Side-chain choices for a minibinder against a CENP-V/GFA domain protein

The binder covers a largely nonpolar surface of strands and proline-rich loops on its target, a CENP-V/GFA domain-containing protein from Alphaproteobacteria. It is a helical minibinder of 91 residues that meets this surface with its first two helices.

Target sequence: MTKLEGGCQCGAIRYEVSLDLMGSGACHCRSCQYSTGGGPNYVALVPTPGFKVTRGQPKTYVRPGGSGADVTRNFCGDCGTPLWSRGDLPFLPVKVGSFDDPSALEPGVHLWTNDAPPWHPIDPGRPAFPENPPRP

Starting binder sequence: GGGELRRKLRRLFMRFATRFTKAMVMYARRQKGADGTVSDEIREEIRRLFTKFLPFFLKNVFGPGWRAYTPRMIRRMAANLANDVVDYVNQ

Structure prediction before any mutation:
């Protein structure tokens, strides 16, 4: 697997991904809309031991997730770029837009489509769920 | 109908679990020490990762029935999986 890299726009925070992704997706829930500032949360799912911060330290915002366990959002405190989240699962949703090359990271599934604004298109060729289905 | 959707979701869960286990094998391979074997520390890390993954998997496969799996049973299953991964990599 080719190593992937990413970080915030200003360069203060950098990371590497050294294991194959478990998948990619888009979450349209209201919490994710707040996190991105309007659109869905486009994420690549990275096994935790394959994710390494190589420069800097993110600022955090902590909230309870749907399971009741805390979810930590990591973002750059200097430029505001949202980067990844961490919950109680052994894989991380890493923001697609923070990768150096997001072009191959198209979402394979859409979640919480009931919350998507009616003007936001959702690819009809991809699996889509009104709410958060059990993960495979 | 409803059976087809459930079968589709089950296949998605099985693929996700397979990808996670493959990731643990690849991680273990990359963590081999100078003697060509995976350390006890890495074995324990992999066990902890499976301990977090298994409740997620069991809940989504068995629904409410997953509660029959006690924390002790889950720790034993995770230890067995970690041992299987490490033994496979060390051979």
């Amino acid at each position: 697997m080719t190593k992937l890299e990413g970080g915030c726009q200003c360069g203060a925070i950098r990371y590497e991904v050294s294991l194959d992704l478990m998948g990619s997706g888009a979450c349209h829930c209201r919490s994710c809309q707040y996190s991105t500032g309007g659109g869905p949360n486009y994420v690549a799912l990275v096994p935790t031991p394959g994710f390494k911060v190589t420069r800097g330290q993110p600022k955090t915002y902590v909230r309870p997730g749907g399971s009741g366990a805390d979810v930590t959002r990591n973002f750059c405190g200097d430029c505001g770029t949202p980067l990844w989240s961490r919950g109680d699962l052994p894989f991380l949703p890493v923001k697609v837009g923070s990768f150096d090359d997001p072009s191959a990271l198209e979402p394979g599934v859409h979640l919480w489509t009931n919350d998507a604004p009616p003007w936001h298109p959702i690819d009809p060729g991809r699996p889509a769920f009104p709410e958060n289905p059990p993960r495979p | 109908g409803g059976g087809e959707l459930r079968r589709k979701l089950r296949r998605l869960f099985m693929r996700f679990a397979t990808r996670f286990t493959k990731a643990m094998v690849m991680y273990a391979r990359r963590q081999k020490g100078a003697d060509g074997t995976v350390s006890d520390e890495i074995r324990e890390e992999i066990r902890r990762l499976f301990t977090k993954f298994l409740p997620f998997f069991l809940k989504n496969v068995f629904g409410p029935g997953w509660r029959a799996y006690t924390p002790r049973m889950i720790r034993r299953m995770a230890a067995n999986l970690a041992n299987d991964v490490v033994d496979y990599v060390n051979q």

Every structure and outcome here is a computed prediction, and none comes from a binding experiment. Each round makes one or two substitutions in the parent, meaning the best binder so far.

Round 1. What happens when Arg19 to Leu and Phe20 to Trp are made together in the binder's first helix?

Result: The variant scores far below the starting design, which remains the parent. In the parent, both residues rest against target Met22, with Arg19 hydrogen bonding to its backbone and Phe20 also touching target Pro90. The variant cannot be placed reliably on the target. Leucine cannot make that side-chain hydrogen bond and tryptophan may be too bulky, so either could be responsible.

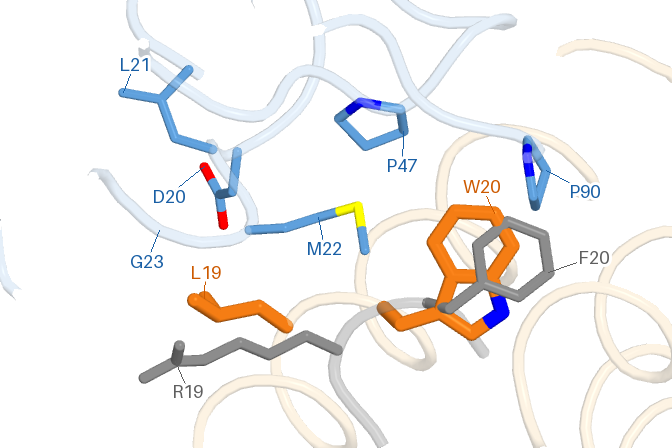
Arg19 to Leu and Phe20 to Trp near target Met22 and Pro90, with old side chains gray, new ones orange and target residues blue. Here and below, any dashes link polar atoms that lie close in one sampled model; some don't hold up in repeat predictions, and the text doesn't count them.

Round 2. How does the binder fare with Phe13 to Leu and Phe20 to Val, also in the first helix?

Result: The predicted loss is large, and the pair is dropped. Phe13 has no stable target contact in the starting design, whereas Phe20 lies between target Met22 and Pro90. The small valine may leave that space unfilled, but the variant's placement is uncertain and the two effects cannot be separated.

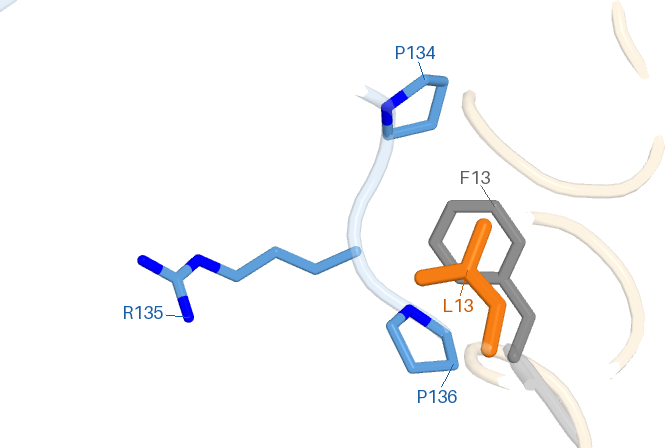
Phe13 to Leu, overlaid on the parent's pose, near target Pro134, Arg135 and Pro136.

Round 3. What does Met26 to Gln do, farther along the first helix?

Result: It is predicted to boost binding, and this variant becomes the parent. Methionine only grazes target Leu19. Glutamine settles against target Leu19 and Asp20 and hydrogen bonds to the backbone and side chain of Asp20, suggesting that an amide suits this polar edge of the site. Elsewhere, binder Leu9 gains contact with target Pro133, and binder Tyr27 with target Leu19.

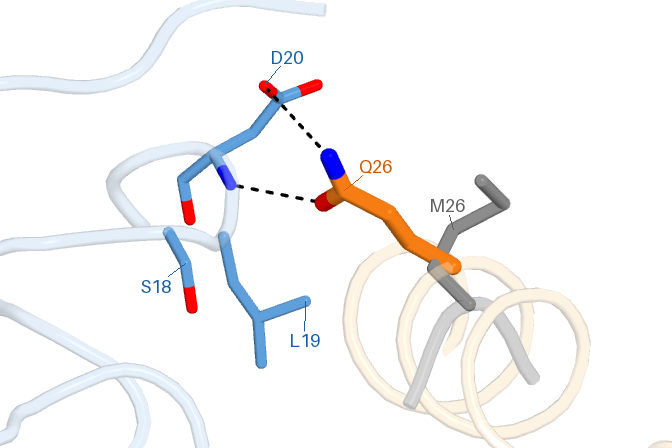
Met26 to Gln beside target Ser18, Leu19 and Asp20.

Round 4. What is the effect of Phe20 to Ile alone?

Result: The design ranks far worse, so Phe20 stays. With isoleucine in place of the ring that meets target Met22 and Pro90, no dependable bound arrangement emerges. Nonpolar character alone appears insufficient. Together with the tryptophan and valine variants, this suggests a need for phenylalanine's particular size and flat shape.

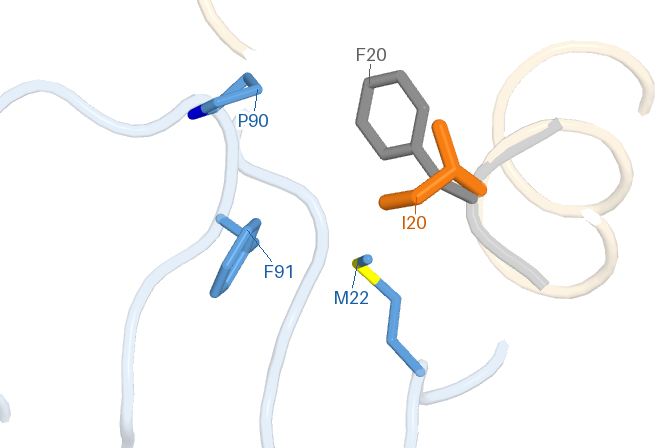
Phe20 to Ile, overlaid on the parent's pose, with target Met22, Pro90 and Phe91.

Round 5. How does Phe13 to Glu compare with the parent?

Result: The predicted effect is negative, and Phe13 is retained. In this parent its ring lies against target Pro133. Glutamate instead forms a salt bridge with target Arg135, while binder Leu5 and Leu9 lose their respective contacts with target Phe129 and Pro133. The charge pair apparently does not repay the lost nonpolar packing.

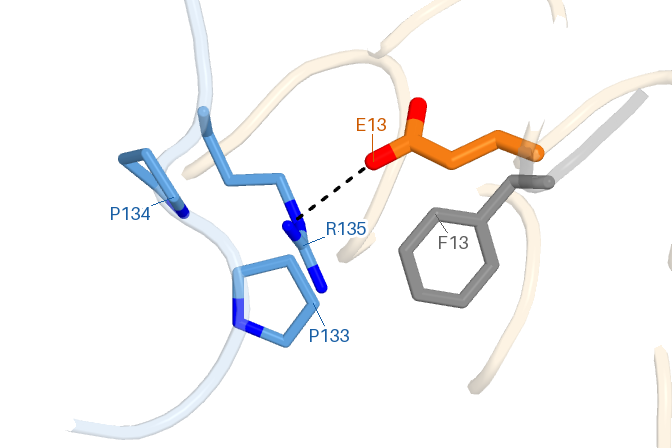
Phe13 to Glu near target Pro133, Pro134 and Arg135.

Round 6. What follows from Phe53 to Gln in the binder's second helix?

Result: It is predicted to diminish binding sharply and is set aside. Phe53 covers target Pro90 and Phe91, and the glutamine variant has no trustworthy position on the target. Aromatic rings pack well against proline and other aromatic rings, so a flexible polar amide is probably a poor replacement here.

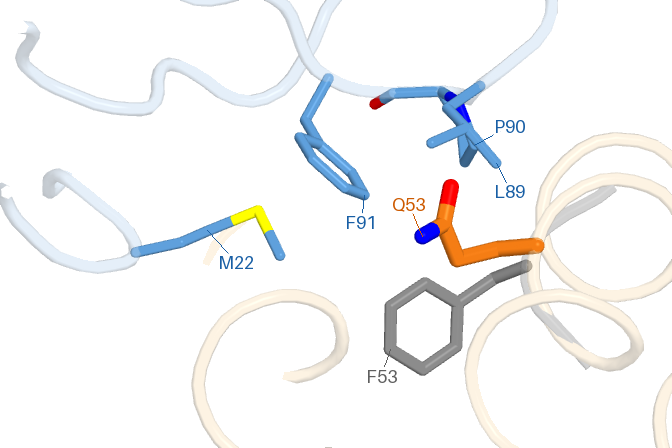
Phe53 to Gln, overlaid on the parent's pose, with target Met22, Leu89, Pro90 and Phe91.

Round 7. What comes of combining Arg30 to Gln in the first helix with Phe62 to Leu in the second?

Result: The pair brings a predicted gain, and both join Gln26 in the new parent. Gln30 keeps the hydrogen bond that arginine makes to the backbone of target Ser18, though it no longer packs against that residue. Phe62 only brushes target Pro136, and Leu62 has no lasting contact. These contacts do not explain the gain, and neither substitution can be credited alone.

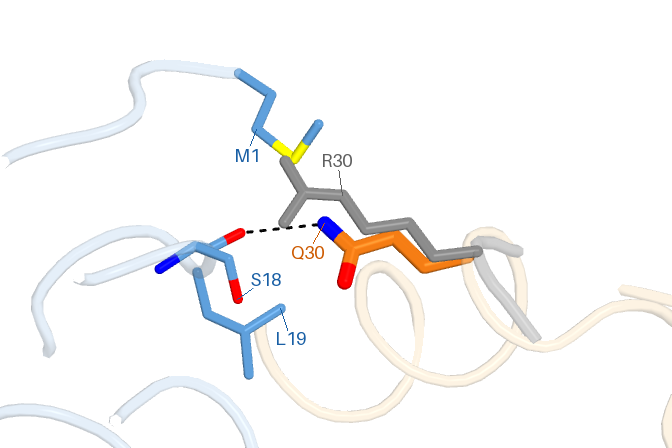
Arg30 to Gln beside target Met1, Ser18 and Leu19.

Round 8. How do Leu9 to Trp and Gln26 to His perform, toward opposite ends of the first helix?

Result: The variant scores level with the parent, which is kept. Trp9 retains leucine's contacts with target Phe129, Pro133 and Pro134 and extends to Leu111 and Asn132, while binder Leu5 picks up target Pro134. His26 still touches target Met1 and Leu19 but loses the packing and hydrogen bonds with Asp20. A gain at one end may offset a loss at the other, or both may matter little.

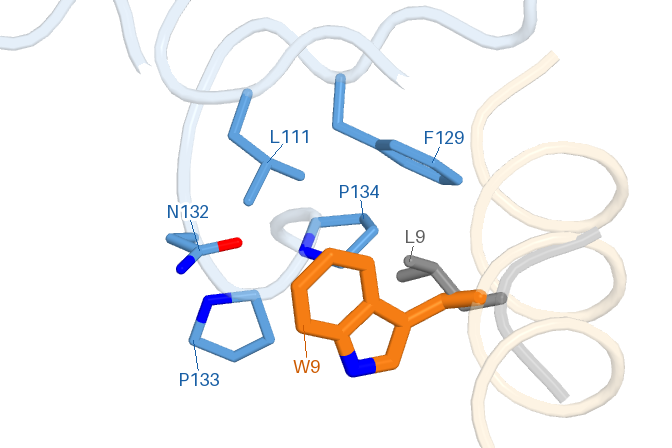
Leu9 to Trp among target Leu111, Phe129, Asn132, Pro133 and Pro134.

Round 9. What if the first helix carries Leu5 to Phe and Tyr27 to Phe?

Result: The predicted effect is neutral, and neither is adopted. Phe5 keeps leucine's contact with target Phe129 and adds Pro134. Phe27 lies against target Leu19 and Pro49 just as tyrosine does, which suggests that the hydroxyl contributes little to this nonpolar contact.

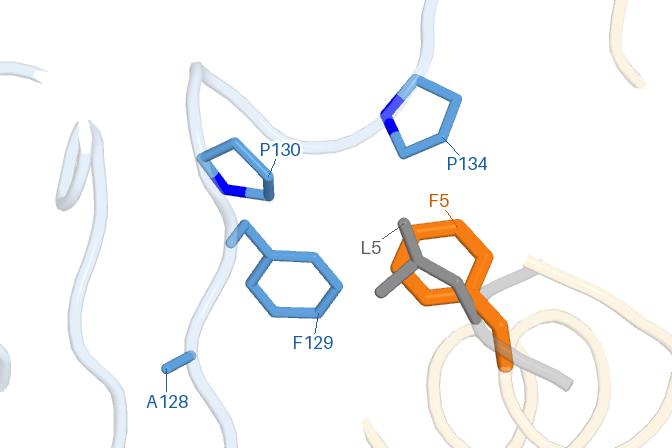
Leu5 to Phe near target Phe129, Pro130 and Pro134.

Round 10. Where does Leu5 to Phe rank when paired with Lys52 to Tyr in the second helix?

Result: This combination ranks worse and is discarded. Position 5 still meets target Phe129, and Tyr52, like lysine, touches target Pro90. Binder Gln26 loses its hydrogen bond to the side chain of target Asp20. Because Phe5 is tolerated in round 9, tyrosine is the likelier cause, but it is not tested alone and its contacts offer no clear reason.

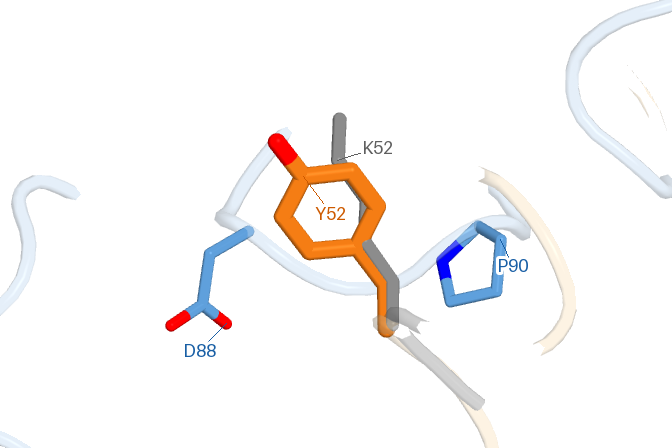
Lys52 to Tyr beside target Asp88 and Pro90.

Round 11. What does Leu5 to Gln do by itself?

Result: Predicted binding is about the same, and Leu5 stays. Glutamine leans on target Phe129 as leucine does, so this contact seems not to require a nonpolar residue. Binder Gln26 again loses its bond to the target Asp20 side chain, which argues against that bond alone explaining round 10.

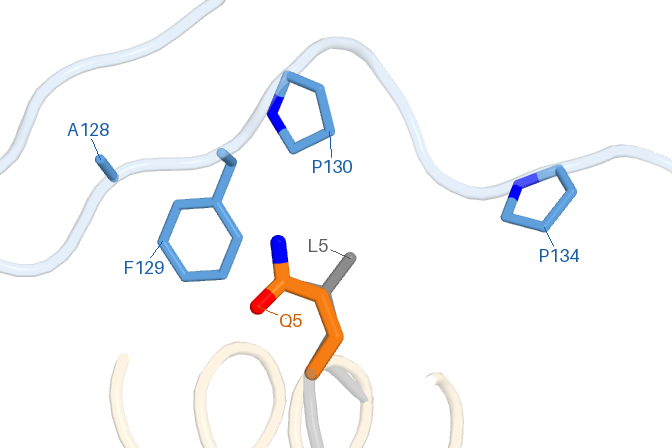
Leu5 to Gln near target Ala128, Phe129 and Pro130.

Round 12. How does the design respond to Phe56 to Leu in the second helix?

Result: It ranks alongside the parent and does not replace it. Leucine reaches the same target residues as phenylalanine, Leu89 and Phe91. A smaller nonpolar side chain appears sufficient to cover this patch without an aromatic ring.

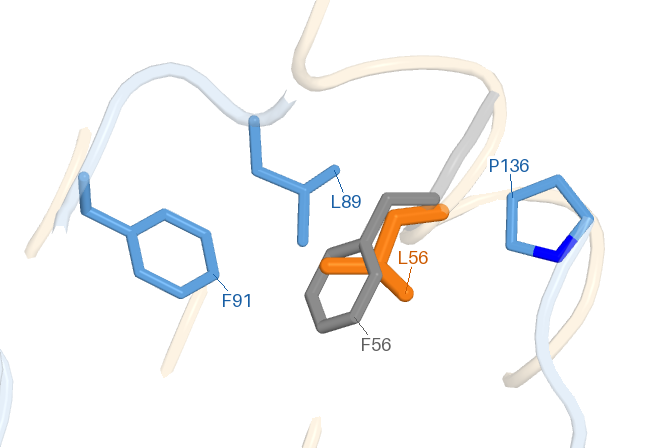
Phe56 to Leu with target Leu89, Phe91 and Pro136.

Round 13. What happens with Leu9 to Lys in the first helix and Pro71 to Glu in the fourth?

Result: There is no clear predicted gain or loss, so the parent stands. Lys9 keeps contact with target Pro133 but gives up Phe129 and Pro134, and the bond from binder Gln26 to the target Asp20 side chain disappears. Neither residue at position 71 engages the target steadily. Leucine's fuller packing at position 9 seems dispensable.

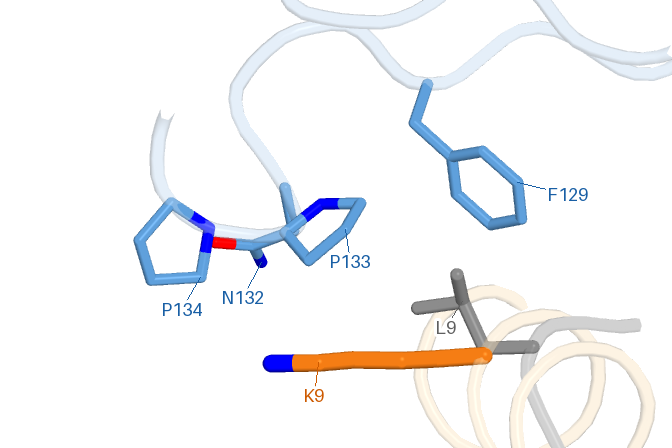
Leu9 to Lys near target Phe129, Asn132, Pro133 and Pro134.

Round 14. What is the outcome of Leu5 to Glu together with Leu9 to Lys?

Result: The variant scores about even with the parent, and both leucines remain. Glu5 still touches target Phe129. Lys9 leaves that ring but lies along target Pro133 and Pro134, hydrogen bonding to the latter's backbone. The methylene groups of these charged side chains may supply enough of the packing that leucine provides.

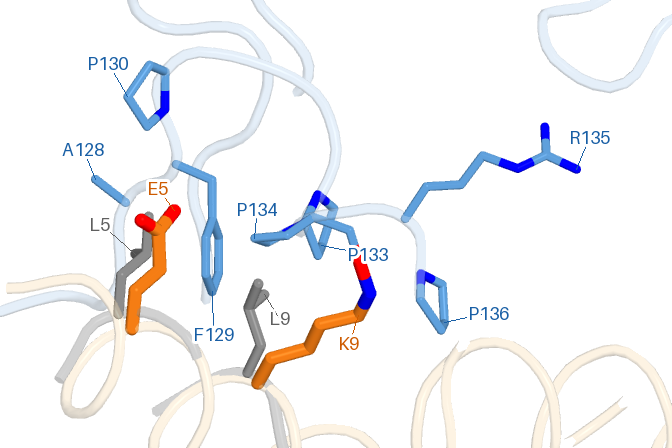
Leu5 to Glu and Leu9 to Lys with target Phe129, Pro133 and Pro134.

Round 15. How does Pro64 to Val, in the third helix, affect the design?

Result: The ranking is essentially unchanged, and proline is kept. Neither side chain makes a persistent target contact. Replacing proline can alter backbone flexibility, but any such change seems unimportant to this interface.

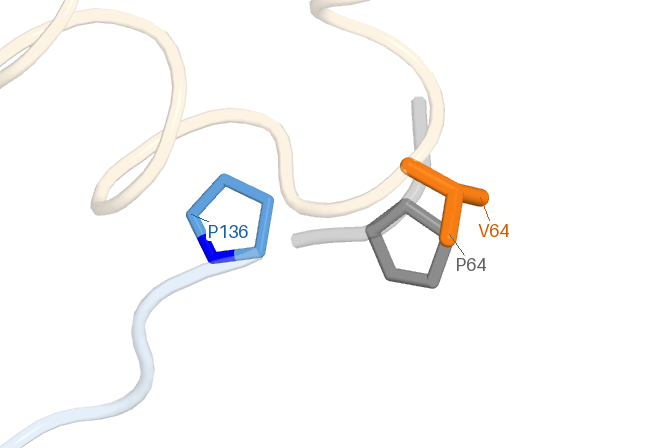
Pro64 to Val, shown with target Pro136.

Round 16. What does Leu9 to Lys do on its own?

Result: Its predicted effect is neutral, leaving the parent in place. As in round 14, lysine trades contact with target Phe129 for a hydrogen bond to the Pro134 backbone while staying against Pro133 and Pro134. Binder Gln26 loses its bond to the target Asp20 side chain. Lysine's tolerance here evidently needs no partner substitution.

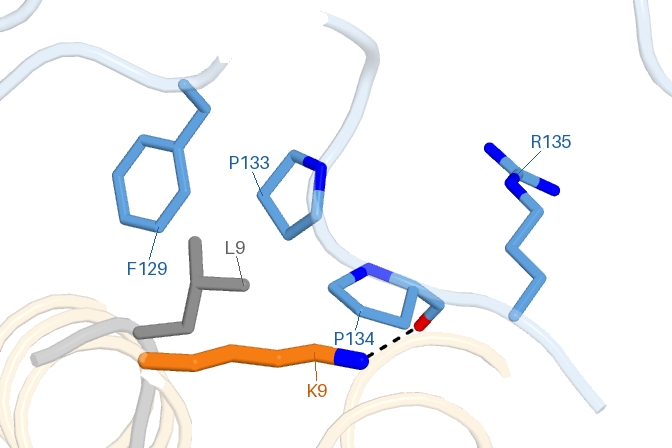
Leu9 to Lys beside target Phe129, Pro133, Pro134 and Arg135.

Round 17. How does Leu5 to Ile compare?

Result: It scores on a par with the parent and is not carried forward. Isoleucine touches target Phe129 just as leucine does. Branching at position 5 appears to matter as little as polarity.

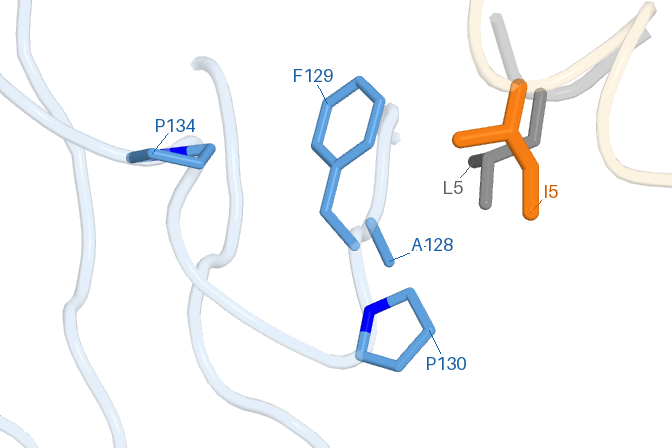
Leu5 to Ile near target Ala128, Phe129, Pro130 and Pro134.

The best design overall is the parent from round 7, carrying Met26 to Gln, Arg30 to Gln and Phe62 to Leu. It ranks far better than the start, and its interface is predicted with confidence.

Final binder sequence: GGGELRRKLRRLFMRFATRFTKAMVQYARQQKGADGTVSDEIREEIRRLFTKFLPFFLKNVLGPGWRAYTPRMIRRMAANLANDVVDYVNQ

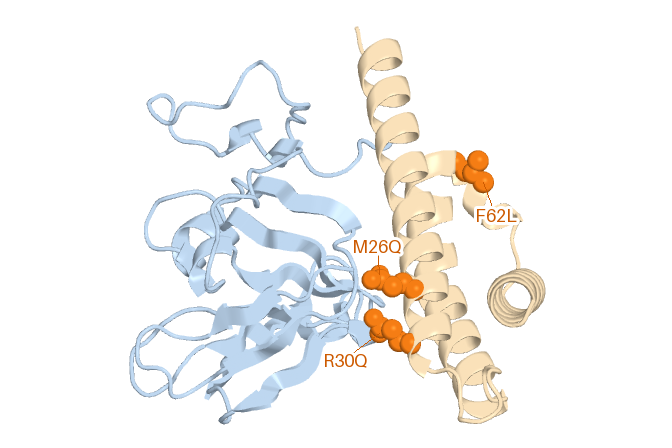
The whole final complex, with the target pale blue, the binder pale orange and the substituted side chains Gln26, Gln30 and Leu62 as orange spheres.

The predictions favor an aromatic center, with binder Phe20 and Phe53 over target Met22, Pro90 and Phe91. Around it, they favor Phe13 against target Pro133 and accept either phenylalanine or leucine at binder position 56. Binder Phe16, Ala23, Met24 and Leu49 add nonpolar contacts but are untested, and position 27 appears to accept tyrosine or phenylalanine.

At the edge formed by target Ser18 to Asp20, the predictions favor glutamine over methionine at binder position 26, although its bond to the Asp20 side chain seems expendable. Binder Gln30 and Leu62 are supported only as a pair. Binder positions 5 and 9, near target Phex129, tolerate nonpolar and charged side chains alike, with no clear predicted reward for extra contacts.

The substitutions to avoid are those that give up the rings of binder Phe20, Phe53 or Phe13, even for a salt bridge in the last case. Arg19 and Lys52 are also prudent to keep in the binder, though the predicted losses on replacing them come only from paired substitutions.